Target, a WXG100 family type VII secretion target from Streptomyces: MERGASLKELRDLAKLFGRSAGDLQTLITNLNSATSGSTGYWKGPKADQFRKDWEDARGTFSKWVDTLHDAQKSASTNADNIERAT

Starting design, a 91-residue minibinder: MDAIRKLKKMLRDLIEILKKKNVEGADELEEEINKTNDPMEMLILMIEMMMKFFEKYADPGPGANKVIEAMLEEVKEAYKRYKERYEEEKS

A model of the two together, with the target as the first chain:
Amino acid sequence: MERGASLKELRDLAKLFGRSAGDLQTLITNLNSATSGSTGYWKGPKADQFRKDWEDARGTFSKWVDTLHDAQKSASTNADNIERAT
Amino acid sequence: MDAIRKLKKMLRDLIEILKKKNVEGADELEEEINKTNDPMEMLILMIEMMMKFFEKYADPGPGANKVIEAMLEEVKEAYKRYKERYEEEKS
């Protein structure tokens, strides 16, 4: 691969990770709002179990957002370092 | 890239949650995780795991829980968007 193609690839990855982090955060926010808002009209053991299970899973999904942001920063930093060195 | 390794670890952590909750399809999804190093494929797999998670709570009969169905529709829309992006980047 040409060095210029590597720089473009890193910039493209950073854009993917940034967009994906934003999209995932929005999705989690919407799902969490729907779950929280449902407590007023969706009750019972099944509802309680779903809310507990969602809370367990939400933590992992939120770590994905953090990981995507870290990946975005890493790709951007690598691209910046390559650009500065050339 | 260290980020790719972290993404795979997060996918595997989610697989363990799905297995613990007896969500169907977790073993098949785990096989797909082992096959991929493509970040877009990993993002699609993550969204698919979310779909499988919500499908466990969906009641498909006449008394289906509309809250769960609405949430599942949101996740299915995200899946469709990412699949479309993936196909565009392949061409």

The site was a largely helical surface of the target, where Phe17, Leu31, Phe50, Trp54, Phe61 and Trp64 offered hydrophobic packing alongside polar residues such as Asp23, Asp53 and Asp56. The starting binder met it with helices 1, 3 and 4. All structures, and every verdict on how a swap affected binding, were computed rather than measured. Each trial was compared with the parent, the best design up to that point.

Trial 1 combined F54Y in helix 3 with V67R in helix 4. Binder Phe54 had lain against target Leu31, Phe50 and Trp54, and Val67 against target Ser38, Tyr41 and Trp42. The variant was a poorer predicted binder. Tyr54 kept its neighbours and added a hydrogen bond to target Thr35, but Arg67 retained only Tyr41, and binder Ile68 and Met71 left target Phe50. Added polarity or bulk from either swap may have disturbed this aromatic patch.

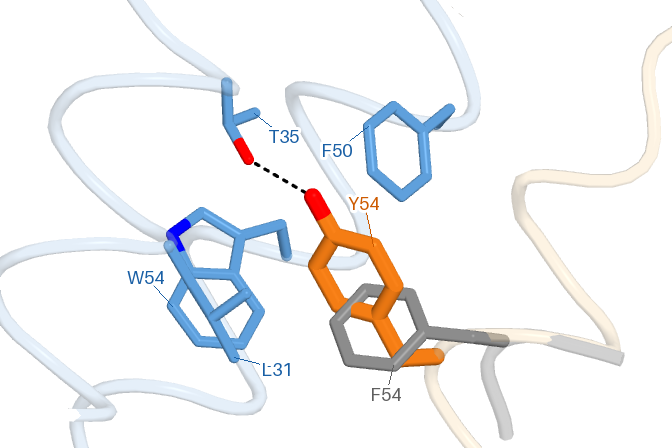
F54Y, with the old side chain in gray, the new one in orange, and target Leu31, Thr35, Phe50 and Trp54 in blue. Each close-up shows one of several predicted models, with close polar atoms joined by dashes; only those that persist from model to model count as bonds in the text.

Trial 2 made D13E in helix 1 and L43N in helix 3. Binder Asp13 had no stable contact, while Leu43 had rested on target Leu16 and Ser20. The pair was expected to enhance affinity, and the variant became the parent. Asn43 formed hydrogen bonds to target Ser20 and Trp64, whereas Glu13 only grazed target Thr60. An amide can pair with both a hydroxyl and an indole NH, a plausible benefit, although neither swap was tested alone.

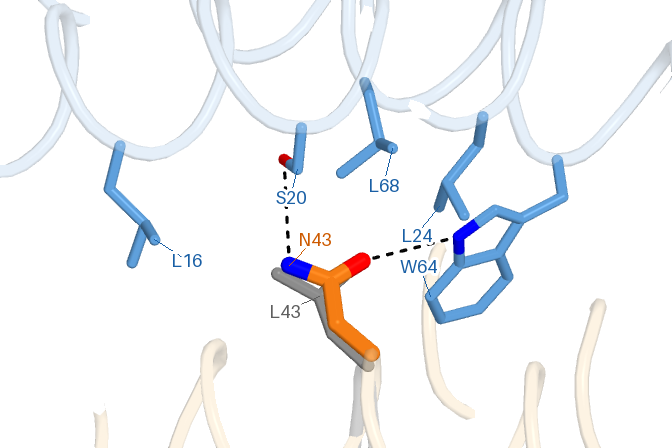
L43N among target Leu16, Ser20, Leu24, Trp64 and Leu68.

Trial 3 introduced L11V in helix 1 and E89Y in helix 4. Binder Leu11 had contacted target Trp64, and Glu89 had just reached target Arg19. A predicted loss followed. Tyr89 settled against target Leu13 and Leu16, but Val11 made no lasting contact, and binder Leu7 and Met42 also lost Trp64. Looser packing around that tryptophan may have outweighed the new contacts.

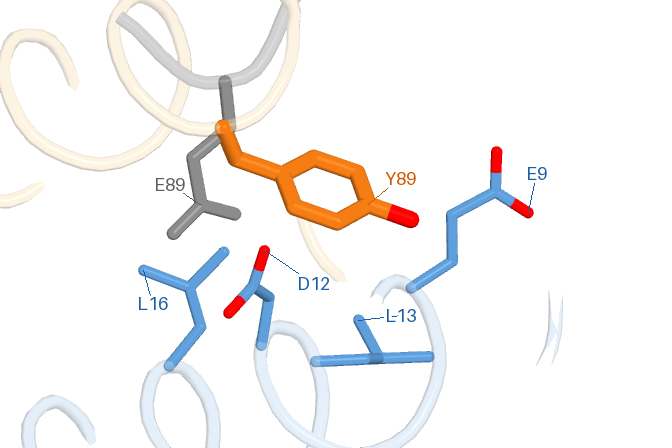
E89Y near target Glu9, Asp12, Leu13 and Leu16, with the old binder overlaid on the new pose.

In trial 4, L11F replaced the same neighbour of target Trp64, and R81G removed a helix 4 arginine that had no regular target partner. This design was also a poorer predicted binder. Phe11 still met Trp64, but binder Met46 left target Leu24. The larger ring may have fitted badly, or glycine may have destabilized its helix.

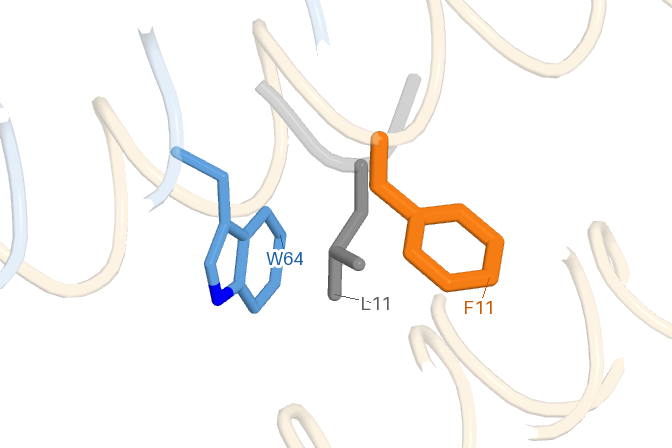
L11F beside target Trp64.

Trial 5 paired F53I with V67I. Binder Phe53, in helix 3, had touched target Phe50, Asp53, Trp54 and Ala57, and Val67 had touched target Ser38 and Tyr41. Predicted binding was essentially unchanged, and the parent was retained. Ile67 preserved the valine's contacts, Ile53 shifted to target Phe61, and binder Lys56 gained a salt bridge to target Asp53. These new interactions may have compensated for the missing ring.

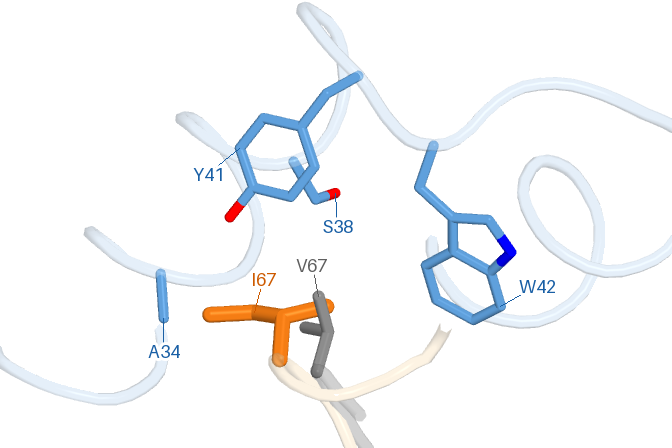
V67I with target Ala34, Ser38, Tyr41 and Trp42.

Trial 6 tested V67L alone, again replacing the valine beside target Ser38 and Tyr41. The swap was expected to reduce affinity. Leu67 lay against target Ala34 and Trp42 instead, and distant contacts lapsed, including that of binder Ile47 with target Leu24. Taken with the isoleucine result, this suggested that a β-branched shape suited the position and that hydrophobicity alone was not enough.

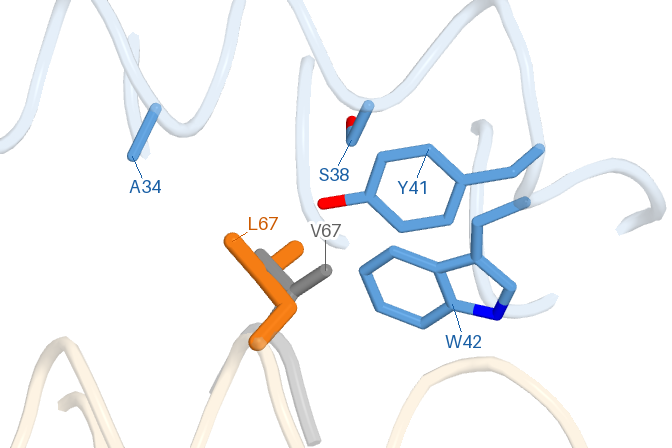
V67L with target Ala34, Ser38, Tyr41 and Trp42.

Trial 7 made A58L in the loop after helix 3, where the binder's alanine had no consistent contact with the target. The result was a better predicted binder, and the swap was carried forward. Leu58 did not engage the target either, so the contacts did not explain the gain. An effect on the binder's own packing was one possibility.

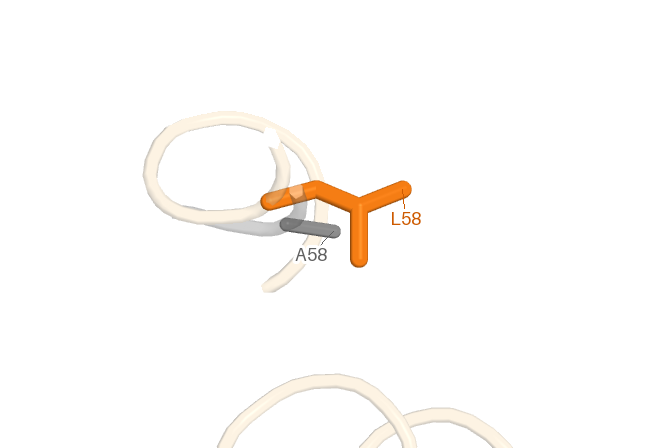
A58L, with no target residue close enough to be drawn.

Trial 8 placed L7Q in helix 1, where binder Leu7 had nestled against target Trp64, Thr67 and Leu68. The predicted loss was large. Gln7 held only Trp64, and binder Met1 came away from target Ala75. A polar amide was probably a poor match for this mostly nonpolar surface, loosening the binder's N-terminal end.

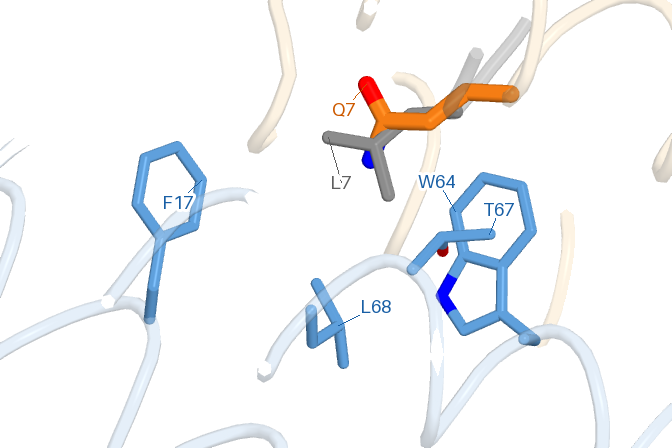
L7Q among target Phe17, Trp64, Thr67 and Leu68.

Trial 9 changed the same leucine with L7V and added E89A, at a glutamate with no persistent target contact in this parent. Affinity was expected to fall. Val7 kept target Trp64 and Thr67 but missed Leu68, and Ala89 merely brushed target Leu16. Both replacements at position 7 thus gave up Leu68, suggesting that leucine's nonpolar reach mattered, though E89A may have contributed here.

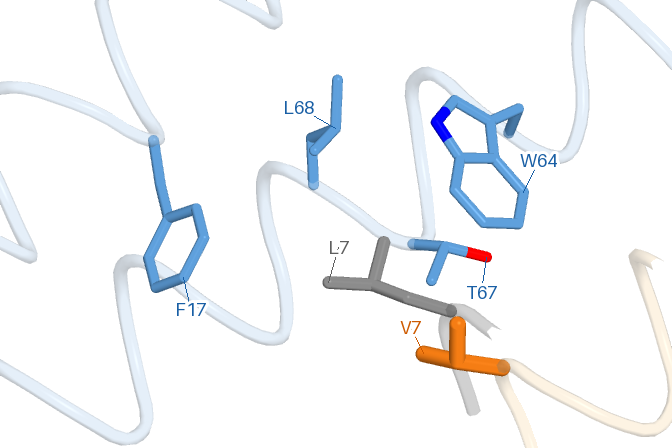
L7V among target Phe17, Trp64, Thr67 and Leu68.

Trial 10 combined M10P in helix 1 with M71Q in helix 4. Binder Met10 had lain on target Lys63 and Trp64, and Met71 on target Leu31, Ala34, Thr35 and Phe50. Together the swaps gave a predicted gain, and both entered the parent. Gln71 stayed against Leu31 and Ala34 while hydrogen bonding to Thr35 and the Leu31 backbone. Pro10 kept the methionine's partners and added target Thr67, and binder Glu13 formed a salt bridge with Lys63. Proline usually strains a helix, yet it was accommodated here. The new polar pairing in either region could have accounted for the gain.

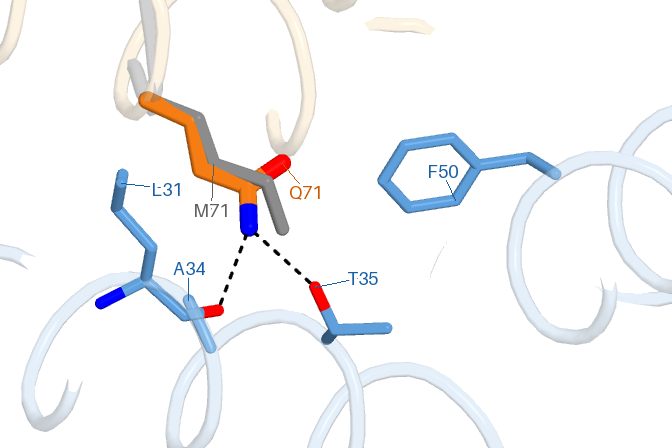
M71Q with target Leu31, Ala34, Thr35 and Phe50.

Trial 11 made K66R at a helix 4 lysine that did not regularly touch the target. Predicted affinity stayed about level, and the swap was not kept. Arg66 likewise found no partner, as might be expected of a like-charged exchange outside the interface.

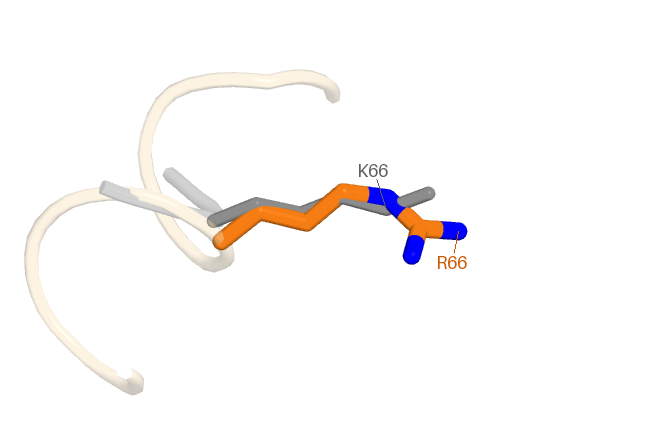
K66R, with no target residue near enough to be shown.

Trial 12 joined L14F in helix 1 to V67L. Binder Leu14 had contacted target Thr60 and Phe61, and Val67 target Ser38 and Tyr41. The variant was a poorer predicted binder, although both residues touched more of the target. Phe14 added Ala57 and Trp64, and Leu67 added Ala34, Thr35, Trp42 and Phe50. However, binder Leu7 lost target Trp64 and binder Ile17 lost target Ala57, suggesting that the extra bulk displaced existing packing.

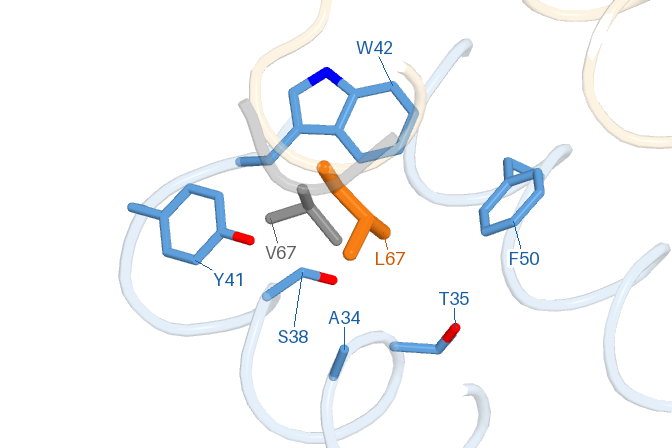
V67L among target Ala34, Thr35, Ser38, Tyr41, Trp42 and Phe50.

Trial 13 introduced K6M in helix 1 and Y82W in helix 4. Binder Lys6 had skimmed target Thr67, and Tyr82 had hydrogen bonded to target Asp23. The pair was expected to reduce affinity sharply. Met6 remained marginal, while Trp82 lay over target Ser20, Asp23 and Leu24 without the hydrogen bond. Binder Met1 and Ala3 also lost their target contacts. Covering a carboxylate while removing its hydroxyl partner was a likely cost, but the two swaps were not separated.

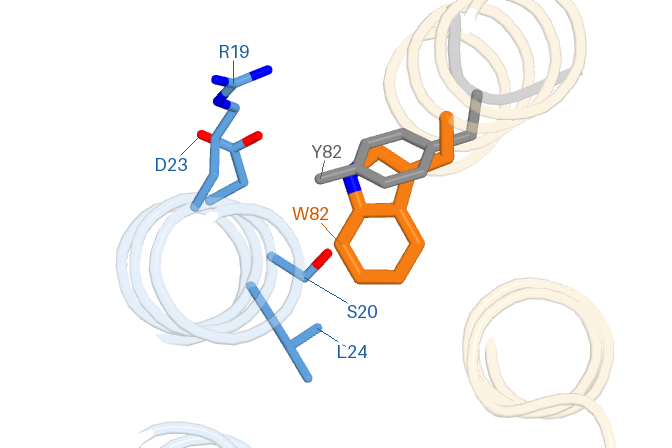
Y82W beside target Arg19, Ser20, Asp23 and Leu24.

Trial 14 made K21E in helix 1 and M42H in helix 3. Binder Lys21 had formed salt bridges with target Asp53 and Asp56, close to target Lys52, and Met42 had rested on target Trp64. This was a far poorer predicted binder. The complex could not be modelled reliably, so no new contacts were assigned. Repulsion between Glu21 and the aspartates, or a polar histidine beside Trp64, could have been responsible.

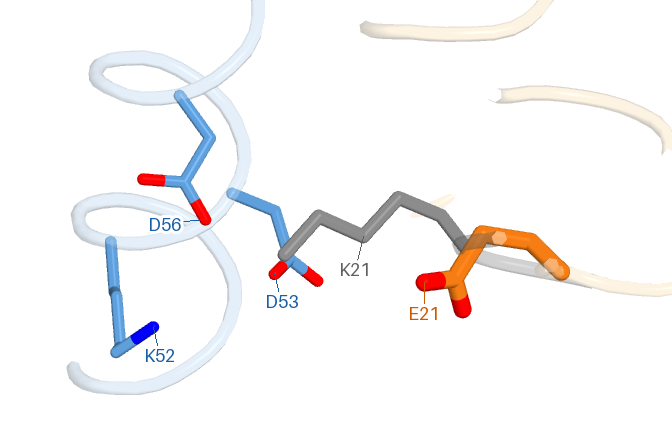
K21E near target Lys52, Asp53 and Asp56, with the variant overlaid on the parent's pose.

Trial 15 paired L14F with Q71L. Binder Leu14 had touched target Thr60 and Phe61, and Gln71 had hydrogen bonded to target Thr35 and the Leu31 backbone. The outcome was a predicted loss. Leu71 met target Leu31 and Phe50 but could make neither hydrogen bond. Phe14 again reached target Ala57 and Trp64 as binder Ile17 and Leu7 lost them. That repeated pattern pointed to crowding along helix 1, perhaps compounded by the missing amide.

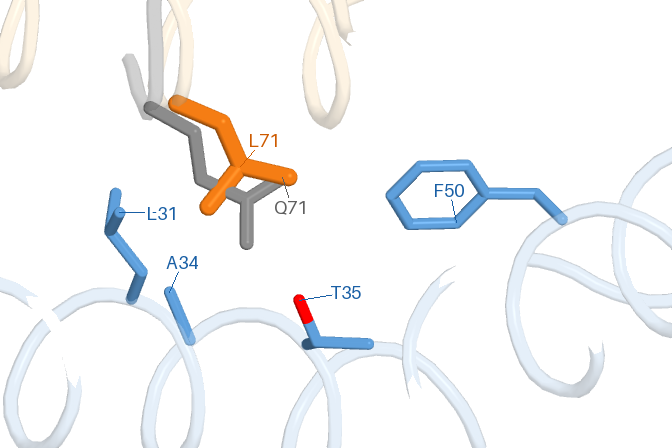
Q71L with target Leu31, Ala34, Thr35 and Phe50.

Trial 16 tested M42P alone, replacing the helix 3 methionine that lay against target Trp64. Predicted binding dropped steeply. Pro42 scarcely reached the tryptophan, and binder Met1, Ala3 and Leu7 lost target Ala75, Ala71 and Leu68, respectively. Proline probably removed useful packing and may also have distorted helix 3.

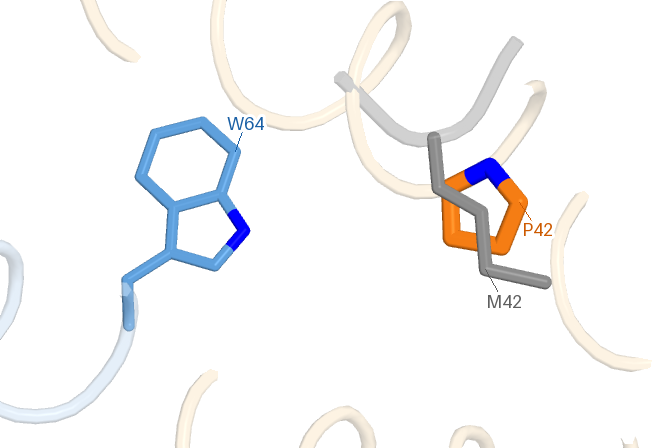
M42P beside target Trp64.

The best design was the one from trial 10, a far better predicted binder than the start, carrying M10P, D13E, L43N, A58L and M71Q: MDAIRKLKKPLRELIEILKKKNVEGADELEEEINKTNDPMEMNILMIEMMMKFFEKYLDPGPGANKVIEAQLEEVKEAYKRYKERYEEEKS

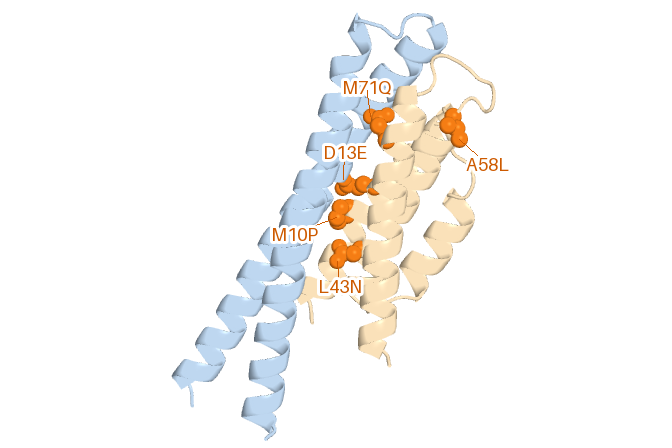
The whole final complex, with the target in pale blue, the binder in pale orange and the side chains that differ from the start as orange spheres.

Overall, the predictions favored a binder that enclosed target Trp64 with nonpolar side chains, supplied by Leu7, Pro10, Leu11, Met42 and Met46. Single swaps supported leucine at position 7 and methionine at 42 most directly. Binder Leu14, Met50, Phe54, Tyr57 and Ile68 extended this packing across target Phe61, Leu31, Trp54, Phe50 and Trp42, and position 67 suited a β-branched valine or isoleucine. Leucine was also favored at loop position 58, for reasons the interface did not reveal.

Where the target was polar, the favored designs supplied matching partners, though this evidence came from paired swaps. Amides at binder positions 43 and 71 served target Ser20 and Trp64, and Thr35 and the Leu31 backbone, respectively. Binder Glu13 paired with target Lys63, Lys21 with target Asp53 and Asp56, and Tyr82 with target Asp23. The predictions disfavored glutamine at 7, proline at 42 and leucine at 67, along with combinations that shortened 7 or 11, enlarged 11, 14 or 82, or reversed the charge at 21. Added contact area did not improve predicted binding when it came at the expense of established packing or hydrogen bonds.